A leucine in a greasy loop, rich in valine and proline, is the most distinctive residue of this site on a DUF4136 domain-containing protein from Roseobacteraceae.

Target sequence: MTRLTRRIFALSSLVALAACGSQTPVSQQPVDPIGEFKLVHNIVTVNNIQRVQPSKDVPPEVWDDAVTEAIQARMGRYEGSQFYHLGVNILGYSVAVPGVPLVLAPKSVVVVDVTVWDDAKGGKINQEPKQIMVFESLSPDLFIGSGLTKTKDEQVANLAANIALQIENWLRDNEEWFAKRPETEAATQ

Starting minibinder, 63 residues: QDEEIELALQLYRNLFEFFLKHGMDEPKEEFKEYIKKMMEDEDLPEEFKELFREFLEEVKKRQ

Predicted starting complex, target first:
Amino acid sequence: MTRLTRRIFALSSLVALAACGSQTPVSQQPVDPIGEFKLVHNIVTVNNIQRVQPSKDVPPEVWDDAVTEAIQARMGRYEGSQFYHLGVNILGYSVAVPGVPLVLAPKSVVVVDVTVWDDAKGGKINQEPKQIMVFESLSPDLFIGSGLTKTKDEQVANLAANIALQIENWLRDNEEWFAKRPETEAATQ
Amino acid sequence: QDEEIELALQLYRNLFEFFLKHGMDEPKEEFKEYIKKMMEDEDLPEEFKELFREFLEEVKKRQ
């Protein structure tokens, strides 16, 4: 009885924090283990990034730096005994430009593919890349004028932070991937 | 005004094409609800409603 209630309570708490729009710094957020997960390498690729027009121009290296830093800040907190890598391929983006009516267009969006790799086994865990699509807030008041109320850097940083959060949620939804291995299996690697 | 509407239509067309190209058969539920909510607005031009309807139908067809 208490196990099921505890899991539901924990999920509700995470959603409540995000839903409130209150921004507790990542460093102050609770860190519940994801099995034995520990991040080693976080590789972001931007070779084929598509700018979906109309959109502000964000140089690929800006996306690389922002997403790499956001993932490191969030996922680097995990101190499990087993090592994993993240591959993140940025597929495309649209960063809101001035002149698009607020009520008629979505805010900025970015789409990535994510793979997770097991260092000990030397292979990819998820057979299909996980597509993650993040938007700037679709709710009203913080940025009513698309592109007019935020700098490009702020928009990119917010999207990158949300990507990292969605990666964390996805890994936690698949916590069994990171279950502790028998000692005998670890020794043979 | 008309230029702004055309920019918004262009943005949605290009975004939907991008989503479908990359096999986004299950767009974020929040995005789908956002579009459906906009379609309830009597002041939204019919061109947007038709575009959104076509996208939602195409997503459903690919499920």

All structures and binding effects described here are computed, not measured.

That leucine, the target's Leu104, meets binder residues Ala8, Tyr12, Met38 and Phe48. The binder's first helix runs from this loop, past the target's Val52 and Pro54, to strands carrying Leu91, Val111 and Met133. Each variant is built on the current lead, initially the starting design.

## H22K

In terms of predicted binding, H22K is neither a gain nor a loss. In the binder loop after helix 1, His22 rests against the target's Leu91 and makes a backbone hydrogen bond to Gln131. Lysine gives up both and only grazes Gln50, but binder Met24 picks up Leu91, which may compensate. The mutation is not kept.

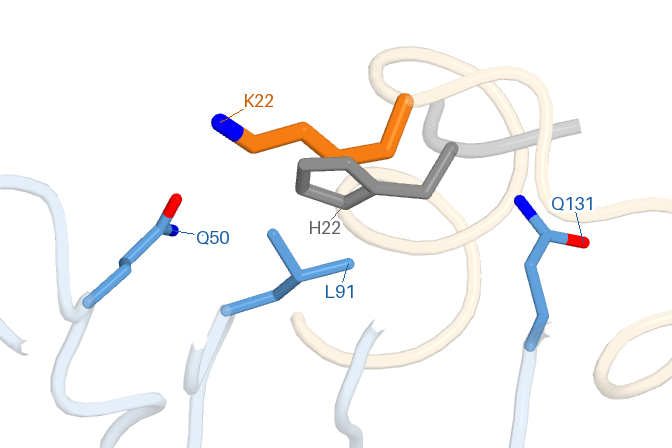
H22K beside Gln50, Leu91 and Gln131, with the old side chain gray, the new one orange and target residues blue. These views use one predicted model apiece and draw its polar contacts as dashes; the description keeps to bonds found in a majority of the models.

## E4A

Binding after E4A is predicted to be about unchanged. Glutamate and alanine both touch the target's Pro101 from the start of helix 1, suggesting that the charge adds little. Glu4 stays.

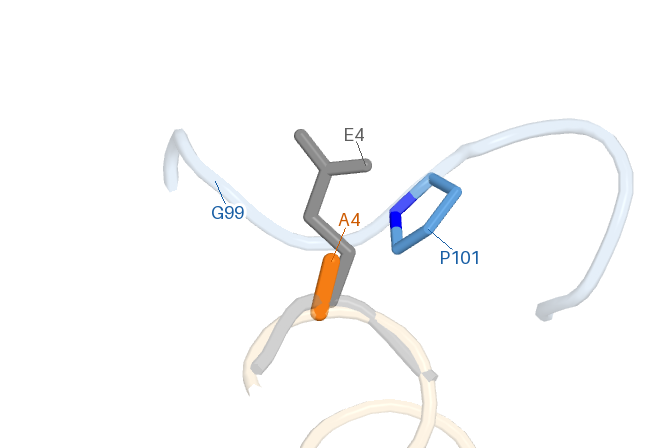
E4A near the target's Gly99 and Pro101, with the old binder laid onto the new pose.

## Q10E and Y12K

Benchmarked against the current lead, the Q10E and Y12K variant ranks far lower for predicted binding. In helix 1, Gln10 lies against the target's Pro54, while Tyr12 covers Leu104, Ala105 and Pro106 and hydrogen-bonds to the Leu104 backbone. The variant cannot be placed reliably on the target. Trading a ring for a charge beside this nonpolar loop is a plausible cause, though Q10E may contribute. Both are dropped.

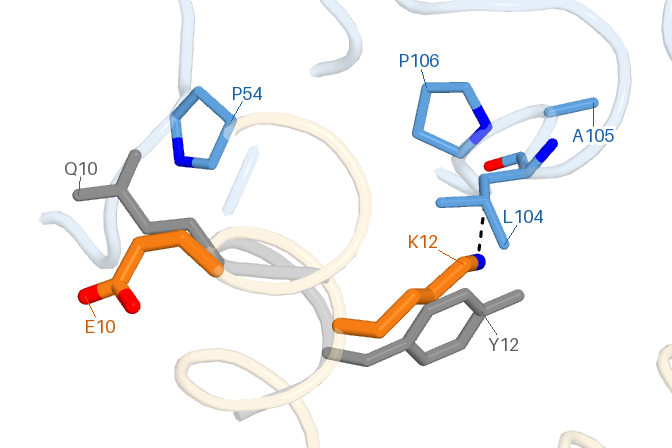
Q10E and Y12K with the target's Pro54, Leu104, Ala105 and Pro106.

## F18Y

If F18Y is made, binding is expected to be severely compromised. Phe18, late in helix 1, nestles among the target's Gln50, Val52, Leu91, Gly92 and Val111. Tyrosine yields no trustworthy pose, perhaps because this largely nonpolar pocket offers its hydroxyl neither room nor a partner. Phe18 stays.

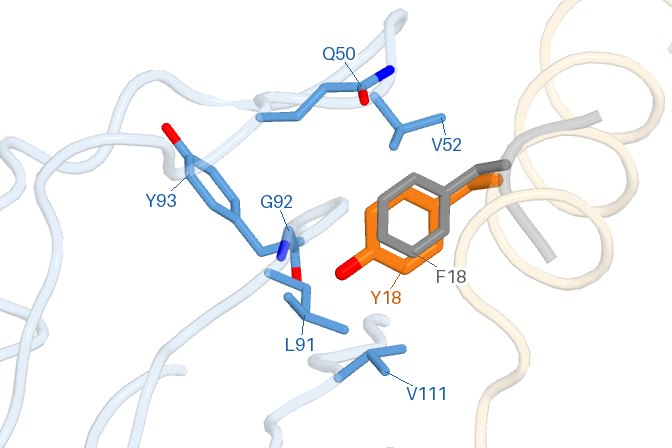
F18Y laid onto the earlier design's pose, among the target's Gln50, Val52, Leu91, Gly92, Tyr93 and Val111.

## M38K

The M38K variant is modelled as a likely tighter binder than the current lead. Met38, in helix 2, leans on the target's Leu104, whereas lysine hydrogen-bonds to the backbone of Val103. Even a greasy loop has polar backbone groups, and reaching one probably accounts for the gain. This variant becomes the current lead.

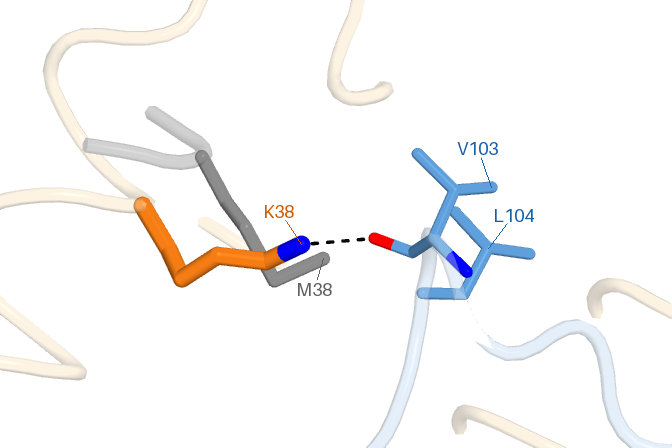
M38K beside the target's Val103 and Leu104.

## L7Q and F18M

In terms of predicted binding, L7Q with F18M is a large step backward. In helix 1, Gln7 keeps leucine's contact with the target's Val100, though it is a more polar partner. Met18 still reaches Val52, Gly92 and Val111 but loses Gln50 and Leu91, suggesting a less well filled pocket. Either mutation could be responsible, and neither is kept.

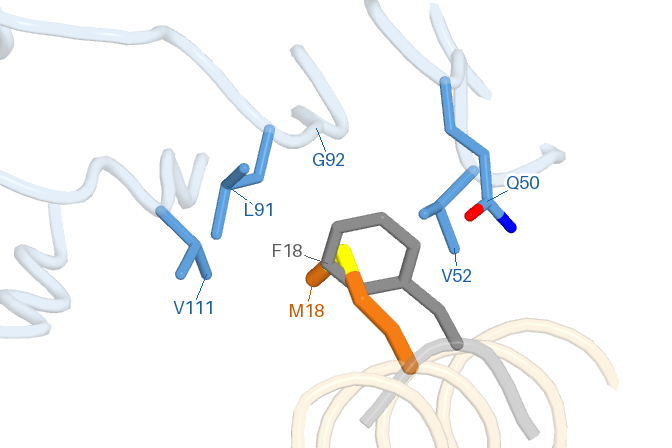
F18M among the target's Gln50, Val52, Leu91, Gly92 and Val111.

## F19A

Binding after F19A is predicted to be reduced. Phe19, in helix 1, sits against the target's Met133, while alanine makes no lasting contact. The likely cost is lost hydrophobic cover over that strand, and Phe19 stays.

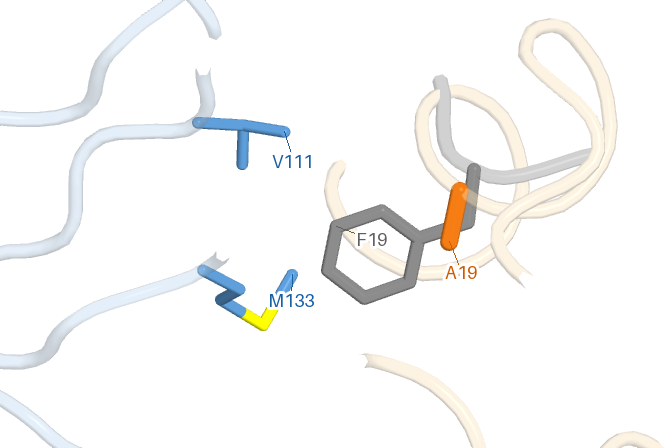
F19A with the target's Val111 and Met133.

## Q10T and H22Q

Benchmarked against the current lead, the Q10T and H22Q variant ranks higher for predicted binding. Position 10 only brushes the target's Gln53 and Pro54, before and after. His22 by now just grazes the target's Gln50 and Gln131, and Gln22 has no stable contact.

Elsewhere, binder Gly23 and Glu26 gain hydrogen bonds to Gln131 and binder Ala8 meets Ala105, while Met24 leaves the target's Val111 and Gln131. The binder loop may be settling more favorably, but neither mutation can be credited alone. Both are carried forward.

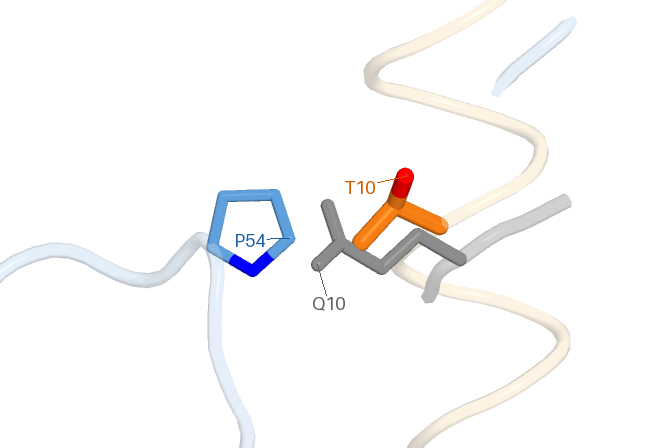
Q10T beside the target's Pro54.

## L11F

With L11F, binding is expected to suffer. Leu11, midway along helix 1, touches the target's Pro54 and Pro106, and phenylalanine adds Ser94, Ala105 and Val109. However, binder Ala8 loses Ala105, Leu15 loses Val52, and Lys21 loses its hydrogen bond to Gln50. The larger ring appears to gain contacts at its neighbors' expense. Leu11 stays.

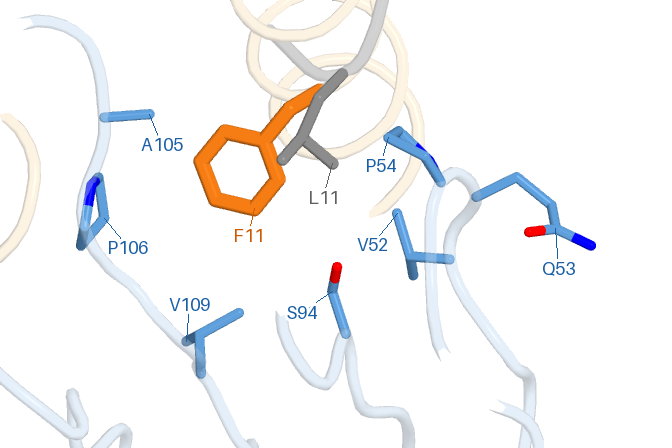
L11F with target residues including Pro54, Ser94, Ala105, Pro106 and Val109.

## D43V

The D43V variant is modelled as likely binding more tightly than the current lead. Neither aspartate nor valine holds a steady target contact from this binder loop between helices 2 and 3, so the contacts do not explain the gain. D43V joins the current lead.

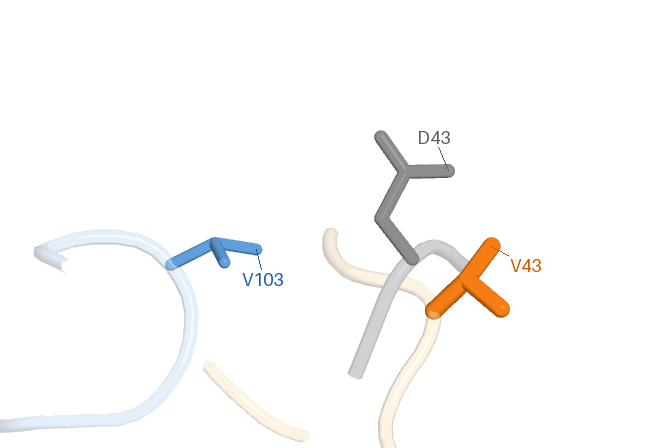
D43V with the target's Val103.

## D25M

In terms of predicted binding, D25M is a major step backward. Asp25, at the start of helix 2, only skims the target's Gln131, and methionine has no lasting contact. Nearby, the backbone hydrogen bond to Gln131 passes from binder Gly23 to Gln22, and Met24 moves from the target's Leu91 to Met133. Aspartate often stabilizes the start of a helix, so its loss may reshape this turn. Asp25 stays.

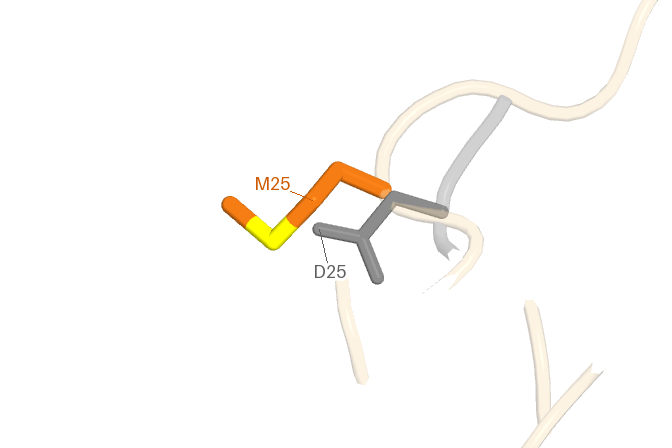
D25M, with no target residue close enough to be drawn.

## E4A and L11F

Binding after E4A with L11F is predicted to be reduced. Ala4 only brushes the target loop around Pro101, where Glu4 made firmer contact. Phe11 again adds the target's Ser94, Ala105 and Val109, while binder Leu15 loses both Val52 and Pro106. The earlier single mutations point to L11F as the likelier cause. Neither is kept.

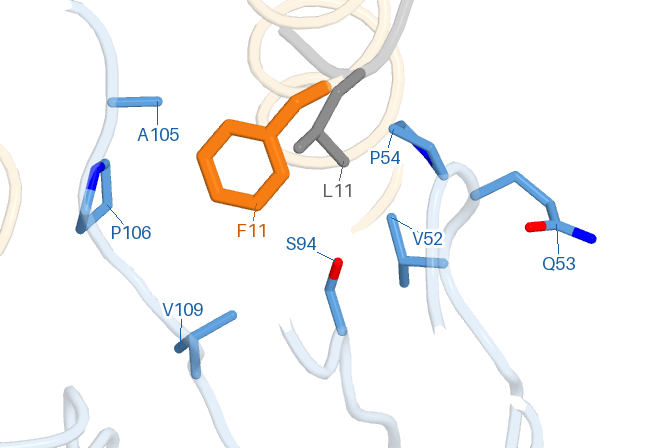
L11F in the double variant, with target residues including Val52, Pro54, Ser94, Pro106 and Val109.

## L15F and F31M

Benchmarked against the current lead, the L15F and F31M variant ranks far lower for predicted binding. In helix 1, Phe15 keeps leucine's contacts with the target's Val52 and Pro106 and adds Ser94 and Val109. In helix 2, Met31 scarcely reaches the target's Met133 and Phe135, which Phe31 covered. Binder Lys21 and Gly23 also lose their hydrogen bonds to the target. Crowding at one position, lost packing at the other, or both could be responsible. The pair is dropped.

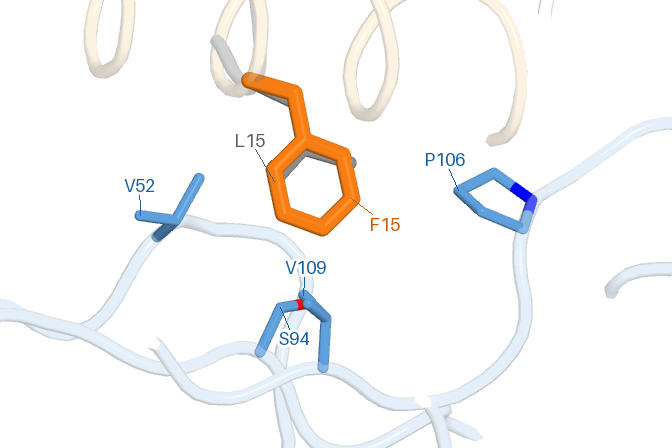
L15F with the target's Val52, Ser94, Pro106 and Val109.

## M24A

If M24A is made, binding is expected to weaken. From the loop after helix 1, Met24 reaches the target's Leu91. Alanine touches Gln131 instead, and binder Gly23 loses its hydrogen bond there. The long side chain may both cover Leu91 and position the loop. Met24 stays.

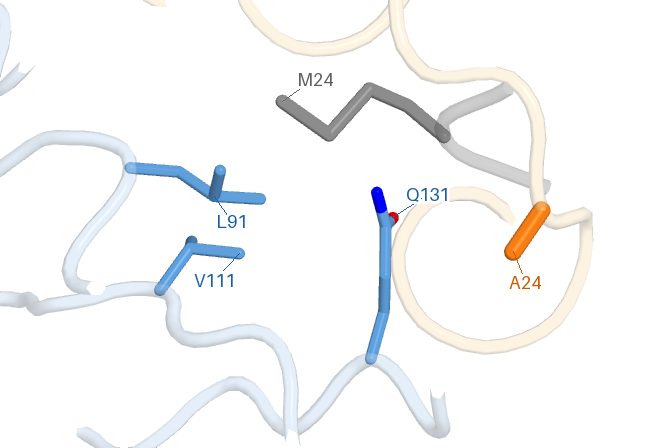
M24A with the target's Leu91, Val111 and Gln131.

## L44I

The L44I variant is modelled as likely binding far more loosely than the current lead. Leu44, in the loop before helix 3, lightly touches the target's Val103 and Leu104. Isoleucine sits more firmly on Leu104, but binder Ala8, Phe19 and Lys21 lose Ala105, Val111 and Gln50, respectively. Branching next to the backbone may alter the loop and shift the binder, though the local contacts do not explain so large a drop. Leu44 stays.

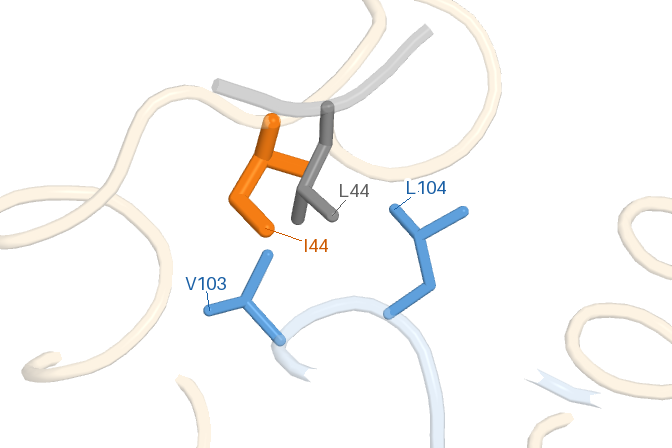
L44I beside the target's Val103 and Leu104.

## What the target wants

The best design carries Q10T, H22Q, M38K and D43V, and its predicted binding is far better than that of the start.

Final sequence: QDEEIELALTLYRNLFEFFLKQGMDEPKEEFKEYIKKKMEDEVLPEEFKELFREFLEEVKKRQ

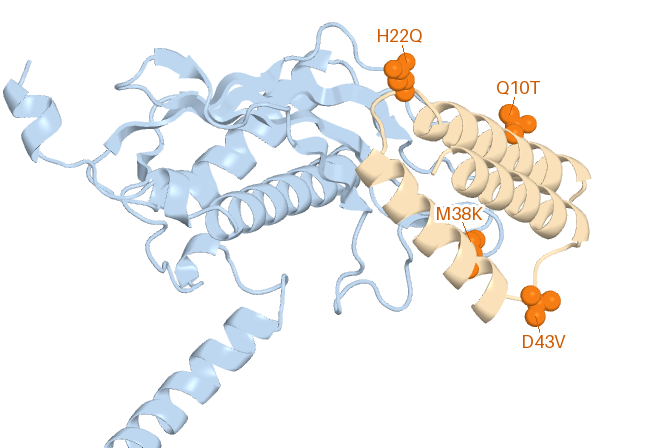
The final complex, with the target pale blue, the binder pale orange and side chains that differ from the start as orange spheres.

The predictions favor a hydrophobic face with closely matched side-chain sizes. On the binder, that means Phe18 in the pocket around the target's Gly92, Tyr12 along the Leu104 loop, Phe19 and Phe31 over Met133, and a long Met24 reaching Leu91. Leucine is favored at positions 11 and 15, although the evidence for positions 12, 15 and 31 comes only from paired mutations.

Around that face, the predictions favor polar links: binder Lys38 to the target's Val103 backbone, supported in the final model by Asn14 to Gln53, Lys21 to Gln50, Gly23 to Gln131, and a salt bridge from Glu26 to Lys130.

They disfavor a hydroxyl on the ring at binder position 18, an aromatic ring at 11, and trimming 19 or 24 to alanine. Positions with little target contact also matter, with Asp25 preferred over methionine, Val43 over aspartate, and Leu44 over isoleucine.